Side-chain recognition between a minibinder and a phage head-to-tail adaptor

The target was a head-to-tail adaptor from Caudoviricetes, the tailed phages, and the sequence used may represent one domain of the protein.

Target sequence: MTEQNPPLALTLTTSRPADAQEIDDLINGTGAMMWSWWSGWAKKTVDGVDGWEFAHDNADTEIEGAGDVTTWVSNQQIFDAAGRFIAEGRLQYDVKDVMTESIGYLDASDADVVLQYAVLGEAIFG

The site combined a loop rich in methionine and tryptophan, the strands beside it and a helical flank, with acidic side chains at several points. The binder was a 63-residue miniprotein with three helices.

Starting binder sequence: MKKRFKGMSDEEIKRKLEKSIEFLIEAIEERDEKMARANAHKVIALIIAADDKEAADEYVNSL

Structure prediction before any mutation:
């Protein structure tokens, strides 16, 4: 008997043009920022690169009294995080609208995960 | 963990309220009306949560 090879896969990659307004809609329009681990946020350009600054809970083990941490991420880092979320197969609702129009169509829970991916590298809170 | 406000201590609410107000003031100083409104919703929710966390959840859900 011939040994069994790894599972077969068809890998598809796609992209679309994106607009900075989608990020504003993601942050301000989904309700994501109302989760307790986010404290504040603002647009901020650093070294000529447009992005966003977030004040959020410290991910360290001594959460009480640790204070907020402020992290800056670029617009592209937020889009990369959204792309990761989608590639993981986690987008369950509003798929057409998210894929073709705006990442601002993500619900508050999914938008929060995307923003944690961008800001923290993974979804730590919640 | 699904908490918007339930489970937050009074000290945590105060700390986050102070931080949220800083960002609201910044948006106002920059004349960024959309950002000011967005941060104001957070400030309002935290003020409500200081008294009634369920009412704060209702406020956020109404947005």
């Amino acid at each position: 008997m011939t040994e069994q090879n790894p599972p077969l896969a068809l890998t598809l990659t796609t992209s679309r043009p994106a607009d900075a307004q989608e990020i504003d809609d993601l942050i301000n329009g989904t309700g994501a920022m109302m989760w307790s681990w986010w404290s504040g946020w603002a647009k901020k350009t650093v070294d000529g690169v447009d992005g966003w600054e977030f004040a959020h809970d410290n991910a360290d083990t001594e959460i009480e009294g640790a204070g907020d941490v402020t992290t800056w991420v670029s617009n592209q880092q937020i889009f990369d995080a959204a792309g990761r979320f989608i590639a993981e197969g986690r987008l369950q609702y509003d798929v057409k609208d998210v894929m073709t129009e705006s990442i601002g169509y993500l619900d508050a829970s999914d938008a929060d995960v995307v923003l944690q991916y961008a800001v923290l590298g993974e979804a730590i809170f919640g | 963990m699904k908490k918007r406000f339930k489970g937050m201590s009074d000290e945590e609410i105060k700390r986050k309220l102070e931080k949220s107000i800083e960002f609201l003031i910044e948006a106002i100083e920059e004349r960024d009306e959309k950002m000011a409104r967005a941060n104001a919703h957070k400030v309002i929710a935290l003020i409500i949560a200081a008294d009634d966390k369920e009412a704060a959840d209702e406020y956020v859900n109404s947005l």

All structures, and the direction of every change in binding, came from computation and were not checked by experiment. Each variant was made from and compared with the baseline, the best design up to that point.

M1Q left predicted affinity essentially unchanged. Neither methionine nor glutamine made lasting contact with the target from the tip of the binder's N-terminal loop, so their difference in polarity probably had little to act on. The starting design remained the baseline.

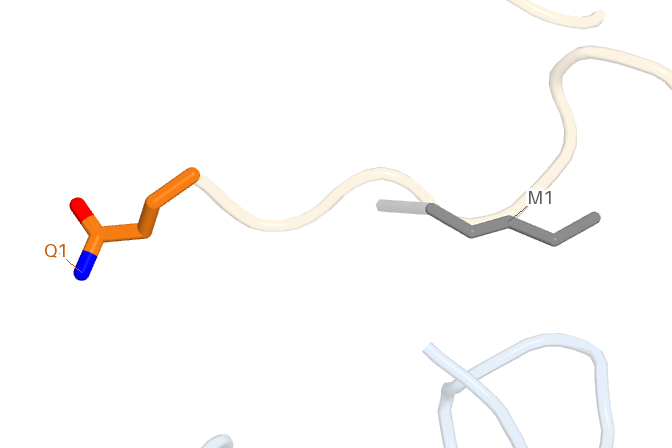
M1Q is shown with the old binder laid onto the new pose, the old side chain gray and the new one orange; target residues, blue in other close-ups, are too distant to appear. These views use one predicted model apiece and draw its polar contacts as dashes; a bond that most other predictions lack is treated as absent in the text.

F23Y made the modelled interaction stronger. Phe23, in the binder's first helix, had rested against Gly40, Trp41, Ala42 and Ala55 on the target's strands. Tyrosine kept these contacts, reached target Glu53 and formed a hydrogen bond with it. Glycine and alanine leave room for a broad ring, and the hydroxyl probably helped by engaging the carboxylate beside that surface. The mutation was carried forward.

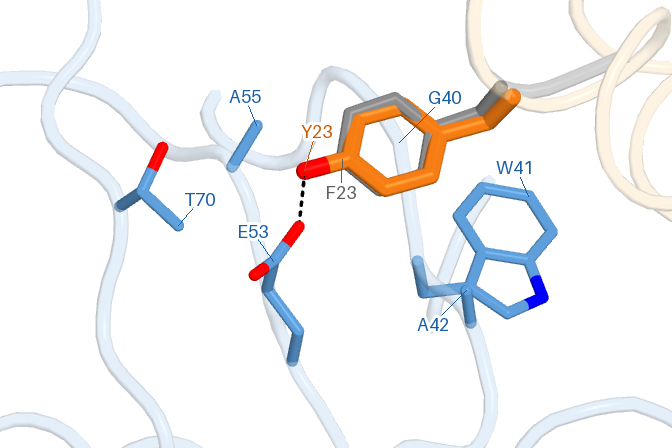
F23Y is shown with target Gly40, Trp41, Ala42, Glu53 and Ala55.

K34E ranked about level with the new baseline and was not kept. Lys34, in the binder's second helix, had formed salt bridges with target Asp24 and Asp25, whereas glutamate found no steady partner. Those ion pairs may have been worth little, as is common near solvent, or a regained hydrogen bond from binder Asn39 to the backbone of target Trp41 may have compensated.

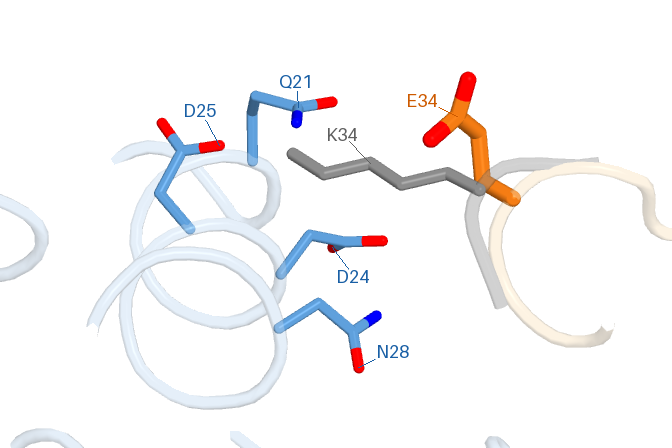
K34E is shown with target Gln21, Asp24, Asp25 and Asn28.

K42N brought a large predicted loss. From the second helix, binder Lys42 had lain against target Met34 and Trp41 while donating hydrogen bonds to the backbone of target Met33, Met34, Trp35 and Trp38. Asparagine retained the packing but exchanged those bonds for one to the backbone of target Ser39. It was probably too short to reach where lysine's ammonium group had met the carbonyl oxygens.

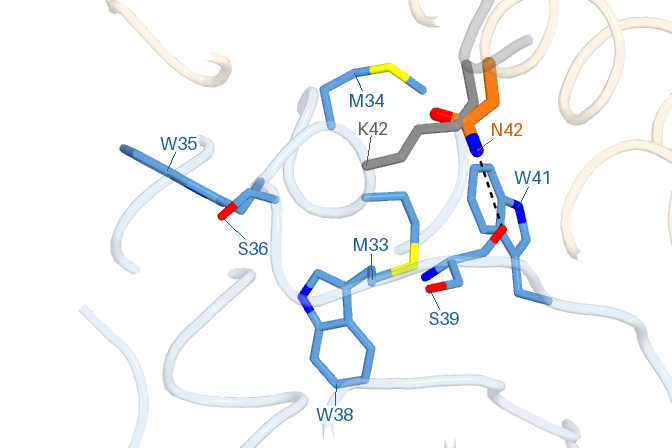
K42N is shown with target Met33, Met34, Trp35, Trp38, Ser39 and Trp41.

With Y23S+V60L, predicted affinity decreased sharply. Serine lost the hold that binder Tyr23 had on the target's strands, including the bond to Glu53. In the binder's third helix, Leu60 touched target Met34 just as valine had. Removal of the ring was the likelier cause, although neither mutation was tested alone.

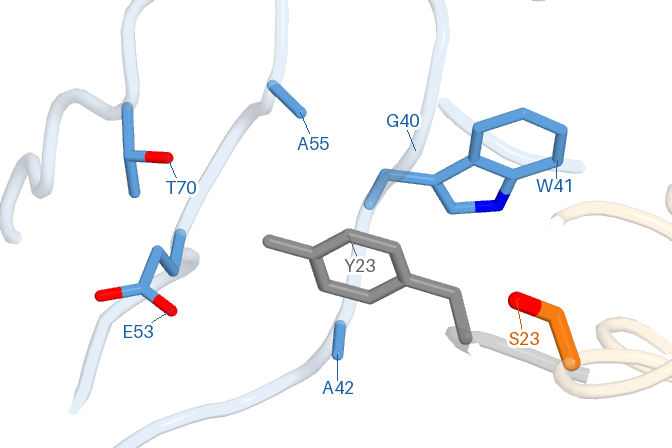
Y23S is shown with target Gly40, Trp41, Ala42, Glu53 and Ala55.

Y23L ranked lower than the baseline. Of the target residues covered by tyrosine, leucine reached only Gly40, and the salt bridge between binder Arg15 and target Asp57 also disappeared. Hydrophobicity alone seemed insufficient here, since a branched aliphatic group offers neither the flat face nor the reach of tyrosine.

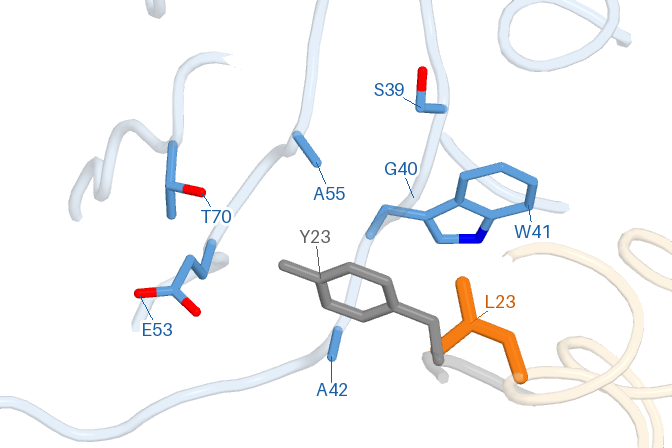
Y23L is shown with target Ser39, Gly40, Trp41, Ala42, Glu53 and Ala55.

K42F produced no clear predicted gain or loss, and lysine was retained. Phenylalanine gave up the hydrogen bonds to the target backbone but extended the packing from target Met34 and Trp41 to Trp38 and Ser39. Binder Arg4 also gained bonds to the backbone of target Met34 and Ser36. Broader packing, perhaps aided by these bonds, apparently made up for the lost polar contacts.

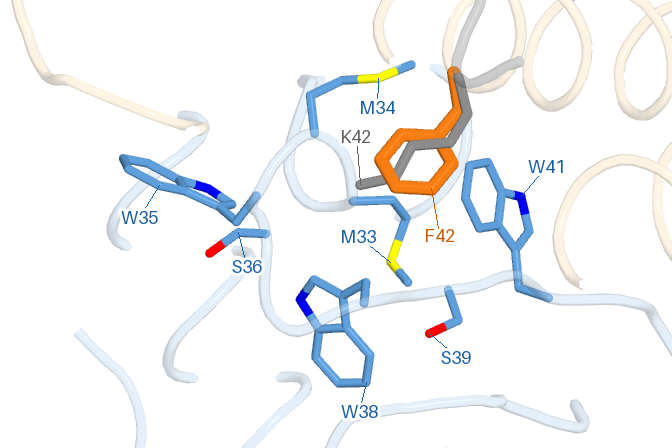
K42F is shown with target Met33, Met34, Trp35, Trp38, Ser39 and Trp41.

The modelled interaction became much weaker with K16L. Lys16, in the binder's first helix, had formed salt bridges with target Asp57 and Asp68 and hydrogen bonds with target Ser39 and the Ser36 backbone. Leucine merely leaned on the serines. A nonpolar group was presumably a poor match for this acidic, polar patch.

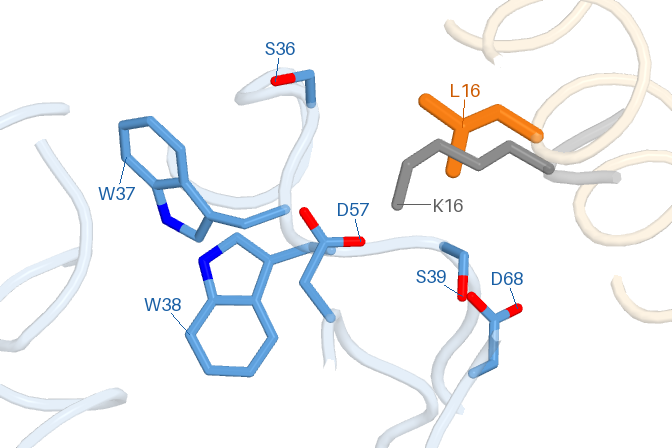
K16L is shown with target Ser36, Ser39, Asp57 and Asp68.

K16Y+N39M ranked far lower. It replaced the same lysine along with Asn39, a residue of the binder's second helix that had touched target Trp41. The binder could not be placed reliably on the target, so the new contacts were unknown and the result could not be assigned to either mutation.

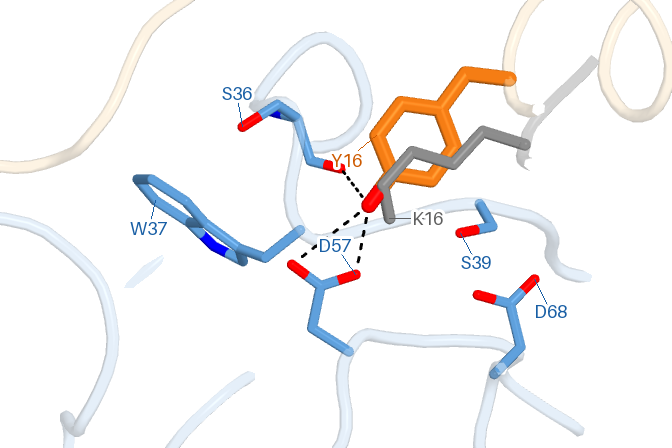
K16Y is shown with target Ser36, Trp37, Ser39, Asp57 and Asp68.

For K16Y+E26R, the predicted loss was large. Binder Tyr16 lay against target Ser36, Trp37 and Ser39 and hydrogen-bonded to Asp57, but the salt bridges from binder positions 15 and 16 were gone. Farther along the first helix, where Glu26 had only grazed the target, Arg26 touched target Ala42, bonded to the Lys43 backbone and paired with Glu53. These additions apparently could not offset the lost charge pairing at the aspartates, though the mutations' separate effects were unresolved.

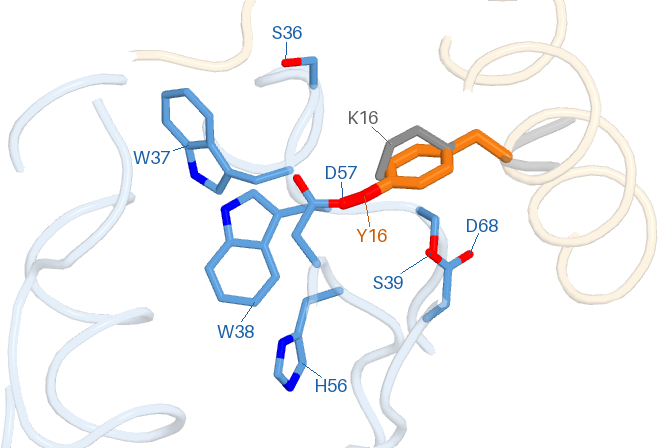
K16Y is shown with target Ser36, Trp37, Ser39, His56, Asp57 and Asp68.

Predicted affinity fell steeply with Y23H. In place of tyrosine's broad contact and its bond to target Glu53, histidine only brushed target Ser39 and Gly40, and the binder shifted position. The smaller, more polar ring seemed unable to cover the surface that phenylalanine and tyrosine had occupied.

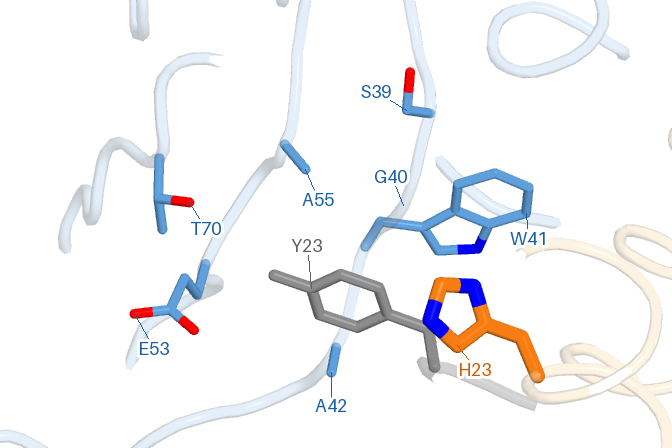
Y23H is shown with target Ser39, Gly40, Trp41, Ala42, Glu53 and Ala55.

K42V greatly weakened the modelled interaction. Valine still touched target Met34 and Trp41, but had neither lysine's hydrogen bonds to the backbone nor phenylalanine's wider footprint. Together with the asparagine result, this suggested that binder position 42 needed enough length to engage the target loop, by either polar or aromatic contact.

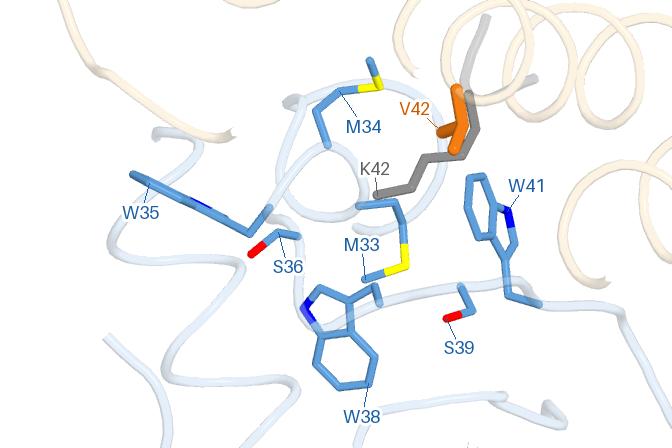
K42V is shown with target Met33, Met34, Trp35, Trp38 and Trp41.

M35Q+N39L gave a predicted gain. In the binder's second helix, Met35 had rested on target Lys43 and Trp52; glutamine instead hydrogen-bonded to target Asn28 and the Trp41 backbone. Binder Leu39 kept asparagine's contact with target Trp41 while presenting a nonpolar surface. Binder Ser20 also gained hydrogen bonds to the backbone of target Ser39. The pair may have placed polar and nonpolar groups more suitably, but neither mutation could be credited alone. Both joined F23Y in the baseline.

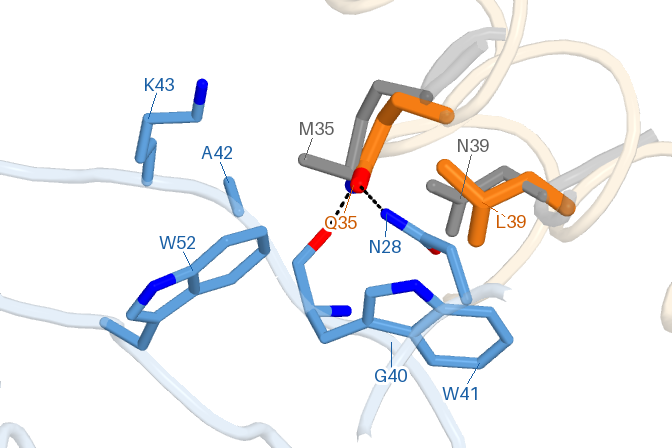
M35Q+N39L is shown with target Asn28, Gly40, Trp41, Lys43 and Trp52.

K3R+L39F ranked far below that baseline. In the binder's N-terminal loop, arginine skimmed target Trp35 as lysine had. Binder Phe39 touched target Gly40 as well as Trp41, but hydrogen bonds were lost from binder Ser20 to target Ser39 and from binder Tyr23 to target Glu53. The bulkier ring may have disturbed the seating of the first helix, although its effect was not isolated.

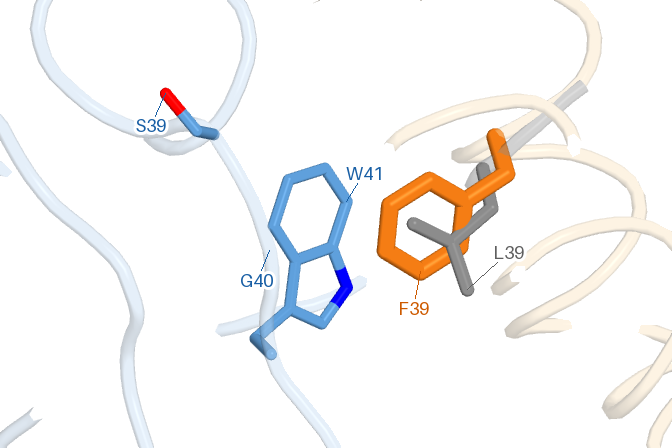
L39F is shown with target Ser39, Gly40 and Trp41.

H41D made no appreciable difference to the modelled interaction and was not adopted. Histidine and aspartate at this position in the binder's second helix both touched target Met34, suggesting a contact with little chemical preference between them.

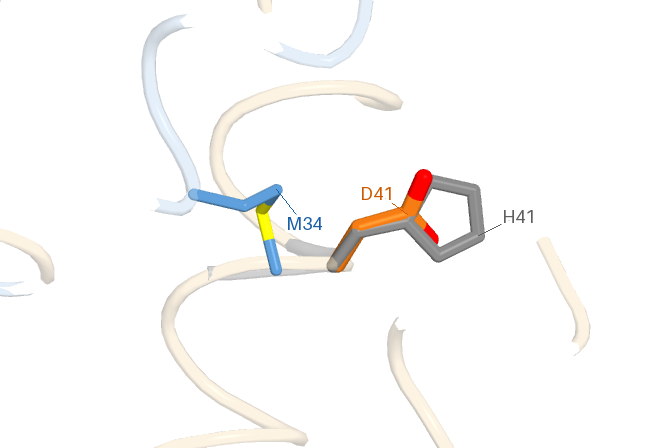
H41D is shown with target Met34.

With R4F, predicted affinity increased. Arg4, in the binder's N-terminal loop, had lain against target Met34 and Trp35, with its backbone bonded to target Ser36. Phenylalanine kept those partners and added target Ala108, which binder Lys2 now also reached. An aromatic ring probably suited this nonpolar patch better than a flexible, charged side chain. The mutation was kept.

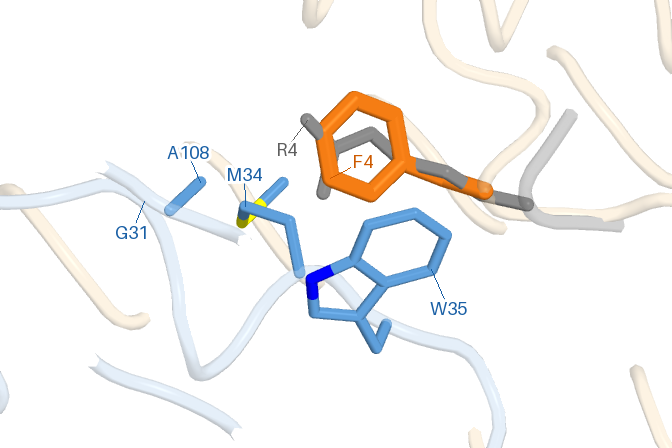
R4F is shown with target Gly31, Met34, Trp35 and Ala108.

The best design overall carried R4F+F23Y+M35Q+N39L. It ranked far higher than the start, and its interface was predicted with confidence.

Final binder sequence: MKKFFKGMSDEEIKRKLEKSIEYLIEAIEERDEKQARALAHKVIALIIAADDKEAADEYVNSL

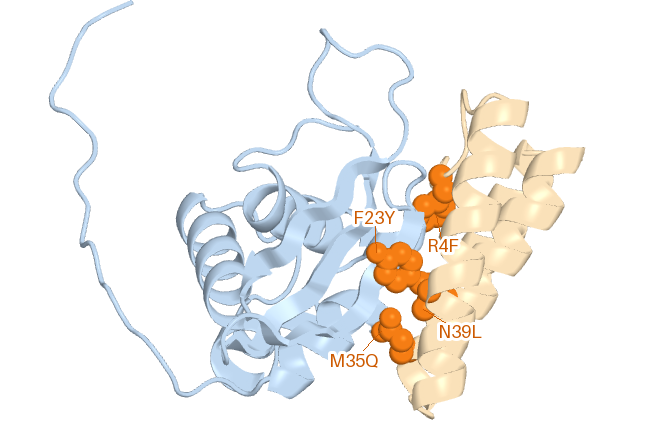
The whole final complex is shown with the target pale blue, the binder pale orange and the side chains that differ from the start as orange spheres.

For this target, the predictions favored a binder anchored at positions 16, 23 and 42. Position 16 fared best with lysine, which joined binder Arg15 in pairing with target Asp57 and Asp68. Position 23 called for a six-membered aromatic ring over the target's strands, preferably tyrosine with its bond to Glu53. Position 42 accepted either lysine, bonding to the target backbone, or phenylalanine, packing against the loop. Around these anchors, the predictions preferred binder Phe4 on target Met34, Trp35 and Ala108, and binder Gln35 and Leu39 together beside target Trp41.

The choices to avoid in the binder were an uncharged residue at 16, leucine or histidine at 23, and short side chains at 42. Serine at 23 and phenylalanine at 39 were also suspect, though each was seen only alongside another mutation. Binder positions 1, 34 and 41 tolerated the mutations tried, including a charge reversal at 34, with little change in predicted affinity.